The target was a bacterial PPC domain-containing protein. The binder, a 123-residue nanobody, faced a patch of its β-strands and their neighbouring loops, a surface mixing aromatic, basic and acidic side chains.

Target sequence: MLIGRLPHKGDLLGGLTAAAVEGGVKAGLIQVIGSLERARLAFYDQRARRYREFSLDTPLEITAGLGNISLKDGTPFVHLHLSLADQEGAMTGGHAVAGCTVFAAEYAIIPLAGTTPVRVHDETTGLFLWERERYGSGPASELPADIQRALFIP

Starting nanobody: QVQLQESGGGLVQAGGSLRLSCTASGRISSIRVVGWFRQAPGKEREFVATVSTKYISTDYADSVKGRFTISRDNAKNTVYLQMNSLKPEDTAVYYCAASRLMFAEFEDEYDYWGQGTQVTVSS

Predicted starting complex, target first:
């Protein structure tokens, strides 16, 4: 497990990506809380099959930042969703993109063992998704389903 | 109920500029985006641009990117479309429209419509 805090005035995703790379993490879970000076978020428009970006230029609380780390184009990729509160206590959220400026943020990165997920383009959704539907750690998770069901042979 | 009133249309030479205005009135607190559509003679109405009423967010049709700029003045409940480097192909009736959705690009995602204003670009 890696824990730390991000640089003041740094980019949220850039900082988390750097922490993952420095820690050698190619697969992992992310939690982050703190505050931002501004945010840039995206919403996936399922009808148009594209991300729509929007920004807030105001102080924000990160009430929940949840994400994962996997590979995209051979490099660690941070996928993060945020729940944010503004100065009036109004909530918003979405898919984090570059342009979230850190005021103060504290993170935990939990490295995961097993087959590393790789993001590839998915024709059905138009998104970059993990190539497999299921991942796990340890030898049994790599076996075909019929073999897994047979592992318990008394 | 929301009412939208366009203004600023007219005749302009190719390469010229116009600024359209759309003023909203009524129960506007639920409106999340305001956009512009246009309809040339004999064609279907097409998306031009949209702006969020709350967030910093805009979007443009490819045919107008770099030439048109959408903006808002929330104190006046008014959205502007600045149209520069106008071409004869921009000739159309321009409609202001409003949606309760956070993002809207398709005509049927807009709940309220203005009457339209004619823009004619001469060659």
């Amino acid at each position: 497990m890696l824990i730390g805090r991000l640089p003041h005035k740094g980019d949220l995703l850039g900082g988390l990506t750097a922490a993952a790379v420095e820690g050698g993490v190619k697969a992992g879970l992310i939690q982050v809380i703190g505050s931002l000076e501004r945010a840039r978020l995206a919403f996936y428009d399922q009808r148009a099959r594209r991300y729509r970006e929007f920004s807030l230029d105001t102080p924000l609380e990160i009430t929940a930042g949840l994400g994962n780390i996997s590979l995209k184009d051979g490099t660690p990729f941070v996928h993060l969703h945020l729940s944010l509160a503004d100065q009036e206590g109004a909530m918003t959220g979405g898919h984090a993109v570059a342009g979230c400026t850190v005021f103060a943020a504290e993170y935990a990165i939990i490295p995961l063992a097993g087959t590393t997920p790789v993001r590839v383009h998915d024709e059905t959704t138009g998104l970059f998704l993990w190539e497999r539907e299921r991942y796990g750690s340890g030898p049994a998770s790599e076996l075909p389903a019929d073999i897994q069901r047979a592992l318990f042979i008394p | 109920q929301v009412q939208l009133q366009e203004s600023g249309g007219g005749l302009v030479q190719a390469g010229g500029s116009l600024r359209l205005s759309c003023t909203a009135s009524g129960r506007i607190s639920s409106i999340r985006v305001v956009g512009w559509f246009r309809q040339a003679p004999g064609k279907e109405r097409e998306f031009v641009a949209t702006v969020s009423t709350k967030y910093i967010s805009t979007d443009y049709a490819d045919s107008v990117k770099g030439r048109f700029t959408i903006s808002r003045d929330n104190a006046k409940n008014t959205v502007y479309l600045q149209m520069n480097s106008l071409k004869p192909e921009d000739t159309a009736v321009y409609y202001c429209a409003a949606s309760r959705l956070m993002f809207a690009e398709f005509e049927d995602e807009y709940d309220y419509w203005g009457q339209g204003t004619q823009v004619t670009v001469s060659s």

Numbering is sequential along each chain and follows no antibody scheme. Nothing was measured in a lab: all structures were predicted, and each effect was judged from the modelled interface. Each design was built on and compared with the best so far, called the baseline.

## Design 1: positions 105 and 106

With Glu105Trp and Phe106Tyr in CDR3, the nanobody was predicted to bind better, and it became the baseline. Glu105 had formed salt bridges with the target's Arg50 and Arg52; tryptophan instead lay against Phe43, Asp45 and Arg52. Tyr106 stayed against target Arg47 and added hydrogen bonds to Asp45 and the Ala48 backbone. A broad ring and a new hydroxyl plausibly outweighed the lost charge pairs, though their shares could not be separated.

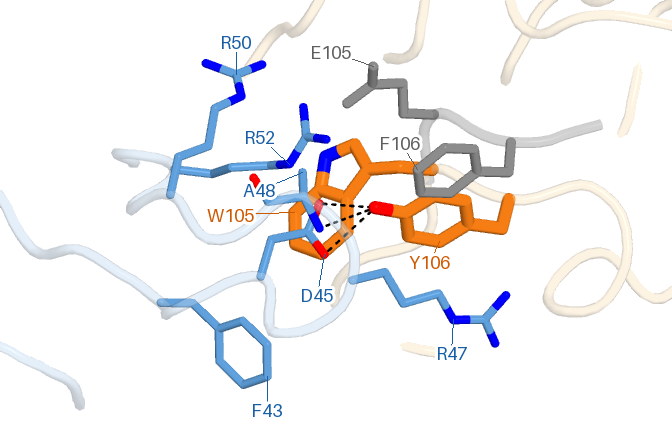
Glu105Trp and Phe106Tyr, old side chains in gray and new in orange, with target Phe43, Asp45, Arg47, Ala48, Arg50 and Arg52 in blue. Only one of the repeated predictions is pictured each time, with dashes for its possible hydrogen bonds; the description keeps to bonds found in a majority of the models.

## Design 2: positions 56 and 103

Ile56Ser in CDR2 plus Phe103Val in CDR3 underperformed in silico, so neither was kept. Ile56 had touched the target's Ser55 and Asp57, with a backbone hydrogen bond to the former; serine made no lasting contact. Valine retained target Phe54 but lost Phe43. Binder Lys54 and Tyr55 found new partners in target Glu88 and Asp86, apparently without making up the difference.

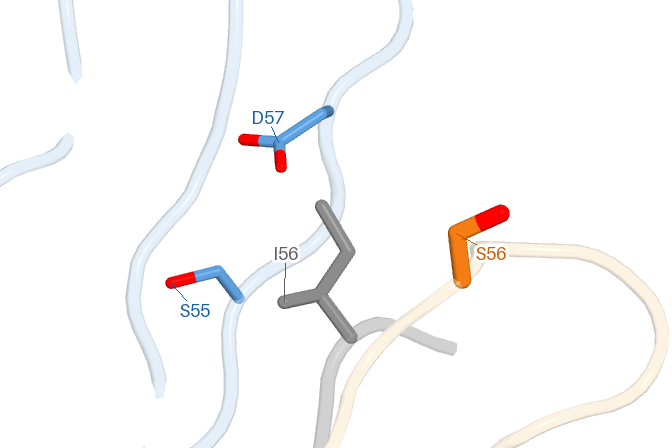
Ile56Ser beside target Ser55 and Asp57.

## Design 3: position 56

Ile56Leu alone outperformed the baseline in silico and replaced it. Leucine also gave up isoleucine's contacts, so any benefit was probably indirect. Binder Lys54 formed a salt bridge with target Glu88, Tyr55 left target Phe54 and Thr92 and hydrogen-bonded to Asp86, and Ser57 bonded to the target's Ser55 backbone. CDR2 seemed to have resettled, although Design 2 had gained the first two bonds without improving.

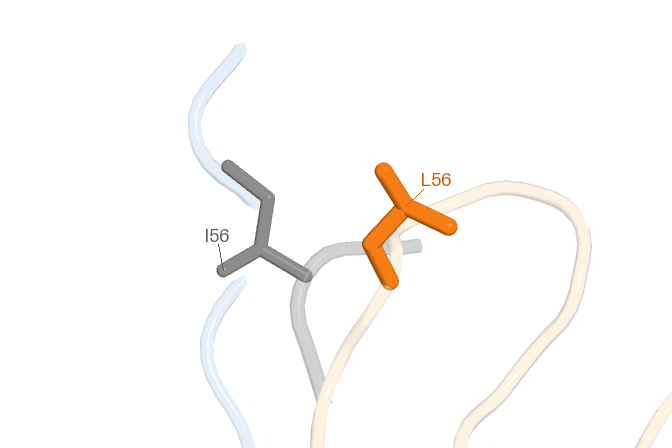
Ile56Leu, with the old binder overlaid on the new pose and no target residue near enough to draw.

## Design 4: positions 33 and 103

Val33Ala in CDR1 and Phe103Leu were together predicted to bind better, and both were carried forward. Neither residue at 33 had a stable target contact. Leu103 let go of target Phe43 but stayed on Phe54, where binder Met102 joined it. The two flexible hydrophobic chains may have shared that ring well, but neither mutation was tested alone.

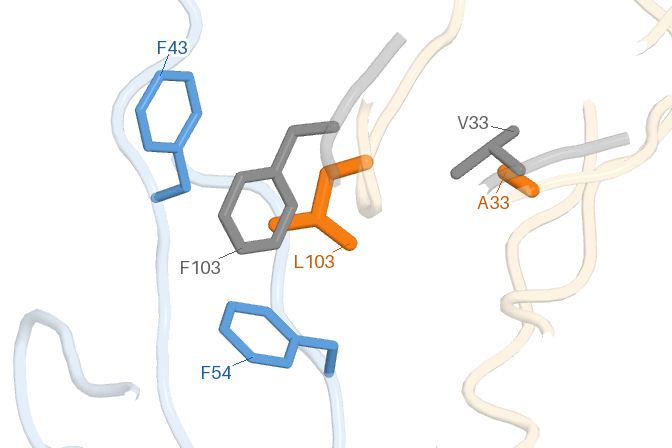
Phe103Leu and Val33Ala, with target Phe43 and Phe54.

## Design 5: position 105

The reversion Trp105Glu was predicted to bind far worse and was discarded. Glutamate regained its salt bridges with target Arg50 and Arg52, but lost Phe43 and put a negative charge near Asp45. This isolated tryptophan's value in the baseline: covering the mixed patch with a ring apparently suited it better than pairing with its arginines.

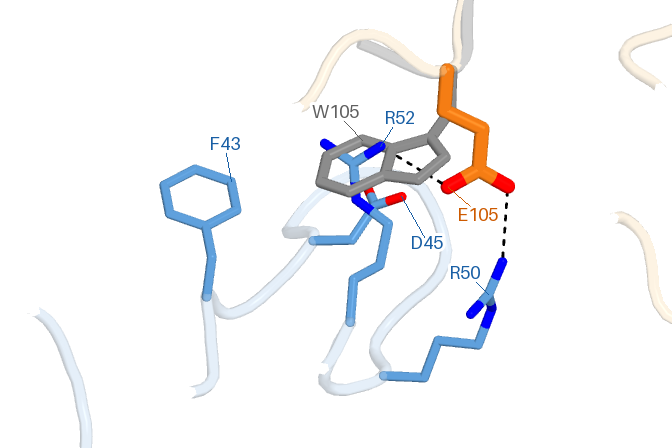
Trp105Glu among target Phe43, Asp45, Arg50 and Arg52.

## Design 6: position 55

Tyr55Lys underperformed badly in silico, leaving the baseline unchanged. Tyrosine had rested against the target's Leu56, Thr58 and Asp86, hydrogen-bonding to the last. The lysine variant could not be placed reliably, so its contacts were unknown. A positive charge near Asp86 might look attractive, but lysine probably could not replace the ring's packing.

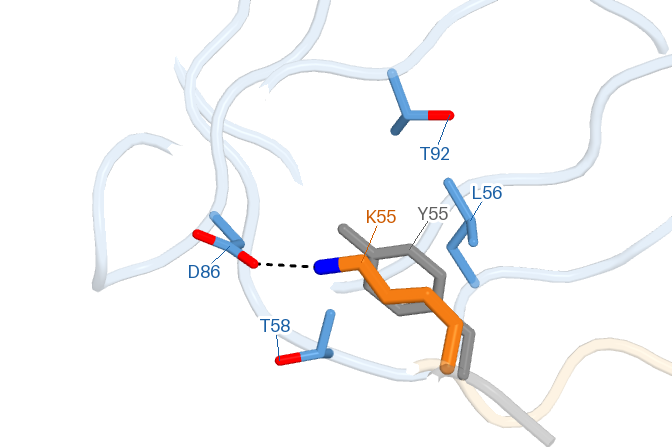
Tyr55Lys near target Leu56, Thr58, Asp86 and Thr92.

## Design 7: positions 55 and 57

Predicted binding was much worse with Tyr55Arg and Ser57Lys, and both were dropped. Besides removing the tyrosine, they replaced a small serine that had touched target Phe54 and bonded to the Ser55 backbone. No trustworthy arrangement emerged. Two long cations may have fitted poorly, though losing tyrosine could have been enough.

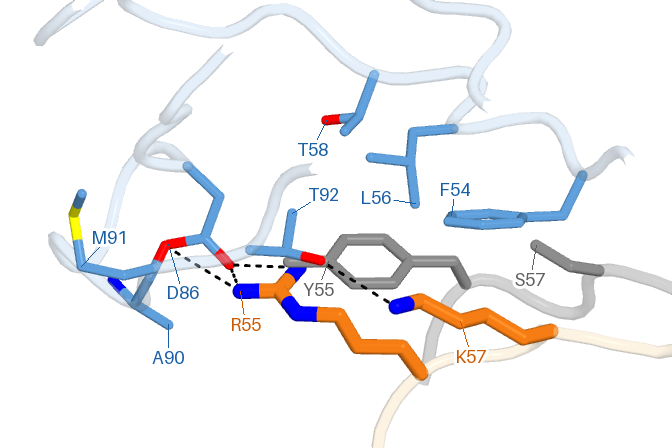
Tyr55Arg and Ser57Lys, with target Phe54, Leu56, Thr58, Asp86 and Thr92.

## Design 8: position 108

Asp108Glu, in CDR3, was predicted to bind far worse and was not kept. The salt bridge with target Arg47 survived, but binder Met102 lost target Phe54, and Tyr106 lost its bond to the Ala48 backbone. One extra methylene may have displaced the loop, suggesting that length mattered as well as charge.

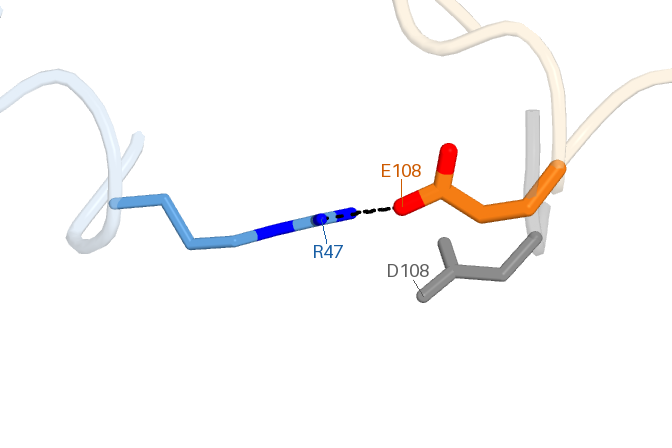
Asp108Glu beside target Arg47.

## Design 9: positions 105 and 106

Combining Trp105Tyr with Tyr106Gln underperformed heavily in silico, so the baseline stood. The original rings had spanned the target's Phe43, Arg52, Asp45 and Arg47, whereas the new complex was too uncertain to interpret. Reduced aromatic surface was a plausible cause, with no way to blame one position.

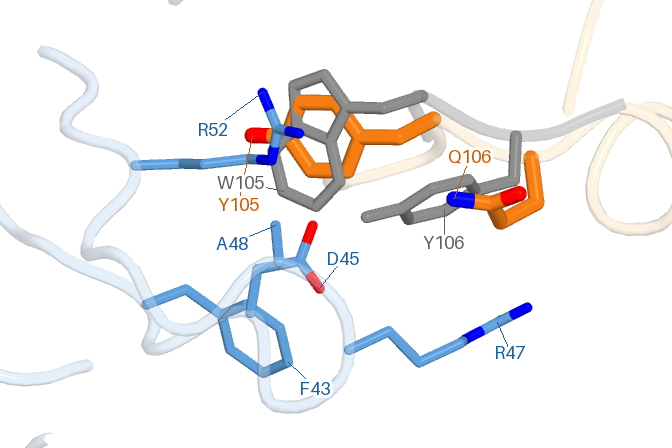
Trp105Tyr and Tyr106Gln, with target Phe43, Asp45, Arg47, Ala48 and Arg52.

## Design 10: positions 102 and 108

The design carrying Met102Leu and Asp108Gln was predicted to bind much worse and was set aside. Leucine left target Phe54 and only grazed Thr92. Neutral glutamine merely brushed target Arg47, ending that salt bridge, and Tyr106 again lost its Ala48 bond. Either mutation could have unsettled CDR3.

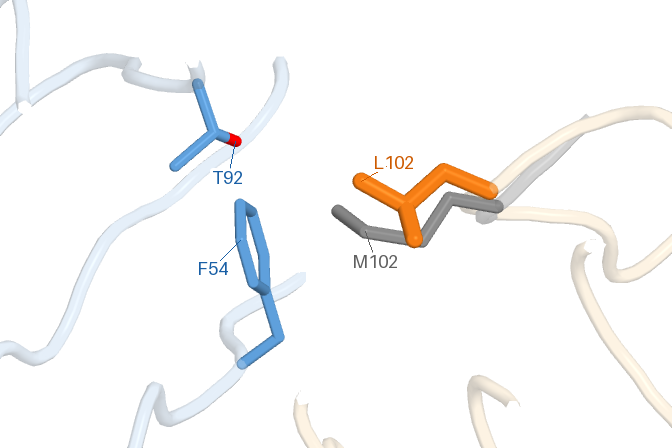
Met102Leu with target Phe54 and Thr92.

## Design 11: position 103

Leu103Arg underperformed in silico, so leucine stayed. Arginine still lay against target Phe54, but binder Met102 came off that ring and binder Lys54 lost its salt bridge with Glu88. The long, charged side chain may have disturbed its neighbours while finding no acidic partner.

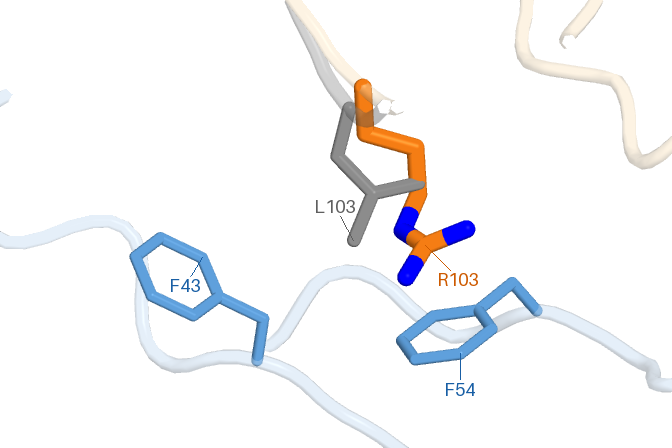
Leu103Arg near target Phe43 and Phe54.

## Design 12: positions 59 and 102

Asp59Tyr in CDR2, together with Met102Val, was predicted to bind far worse; neither was retained. Tyrosine exchanged aspartate's salt bridge with target Arg52 for a hydrogen bond and packing. Valine, shorter and branched, no longer reached target Phe54. Lost charge pairing, lost hydrophobic contact or both could have been responsible.

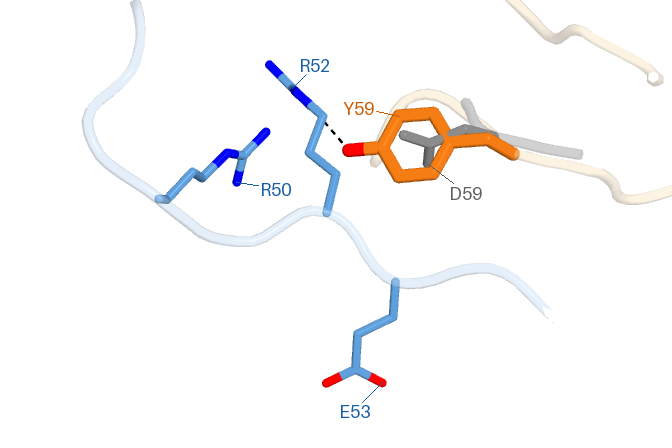
Asp59Tyr with target Arg50, Arg52 and Glu53.

## Design 13: positions 105 and 108

Trp105Asp with Asp108Ser severely underperformed in silico and was discarded. These mutations removed the ring covering target Phe43 and Arg52 and the charge paired with Arg47. The model found no dependable placement. As in Design 5, an acid at 105 may have been unwelcome near target Asp45.

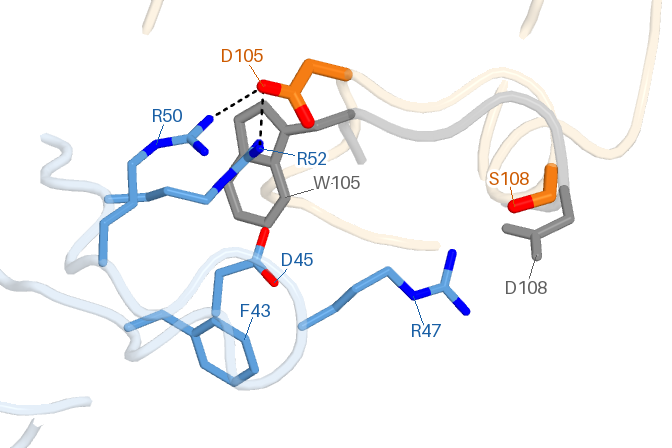
Trp105Asp and Asp108Ser, with target Phe43, Asp45, Arg47, Arg50 and Arg52.

## Design 14: positions 54 and 109

Lys54Asn in CDR2 and Glu109Asp in CDR3 made predicted binding far worse, and the baseline held. Lysine had bridged the target's Asp86 and Glu88, while Glu109 had only skimmed Arg47. Neither replacement kept a stable contact. The lysine looked like the larger loss, though it was not tested separately.

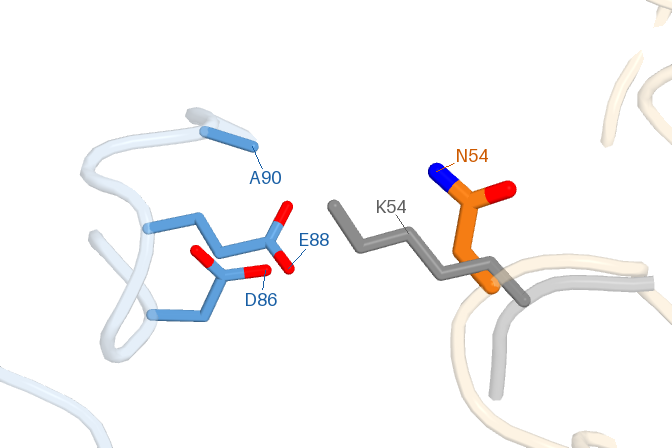
Lys54Asn near target Asp86, Glu88 and Ala90.

## Design 15: position 55

Tyr55Phe was predicted to bind far worse and was not adopted. Phenylalanine kept the packing against target Leu56, Thr58 and Asp86 and added Thr92, but could not hydrogen-bond to Asp86. That pointed to the hydroxyl as important, since a ring alone did not suffice.

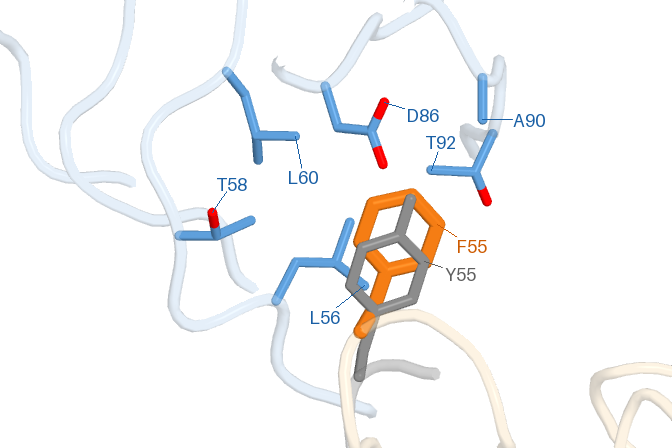
Tyr55Phe among target Leu56, Thr58, Asp86 and Thr92.

## What the predictions favored

Design 4 was the best overall, carrying Val33Ala, Ile56Leu, Phe103Leu, Glu105Trp and Phe106Tyr. It was predicted to bind far better than the starting nanobody, with a confidently modelled interface.

Final nanobody: QVQLQESGGGLVQAGGSLRLSCTASGRISSIRAVGWFRQAPGKEREFVATVSTKYLSTDYADSVKGRFTISRDNAKNTVYLQMNSLKPEDTAVYYCAASRLMLAWYEDEYDYWGQGTQVTVSS

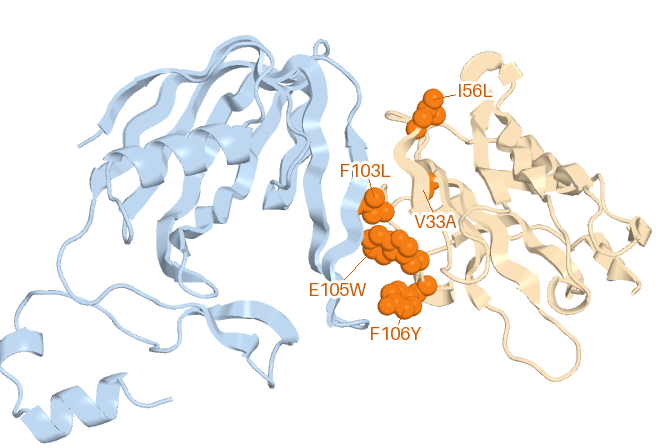
The final complex, with the target in pale blue, the binder in pale orange and side chains differing from the start as orange spheres.

In CDR2, the predictions favored a positive charge at 54 for the target's Asp86 and Glu88, and a tyrosine at 55 supplying both ring and hydroxyl. A small polar Ser57 met the target backbone, and acidic Asp59 paired with target Arg52. Leucine was preferred at 56 despite making no lasting contact.

In CDR3, they favored hydrophobic Met102 and Leu103 on target Phe54, a large aromatic Trp105 over Phe43 and Arg52, Tyr106 bonding to Asp45 and the Ala48 backbone, and a short acid at 108 for Arg47. Evidence was firmest at binder positions 55, 56, 103, 105 and 108, which were changed singly.

The predictions argued against acids at 105, positive charges at 55 or 103, and assuming that conservative swaps were safe: both Tyr55Phe and Asp108Glu were very costly in silico.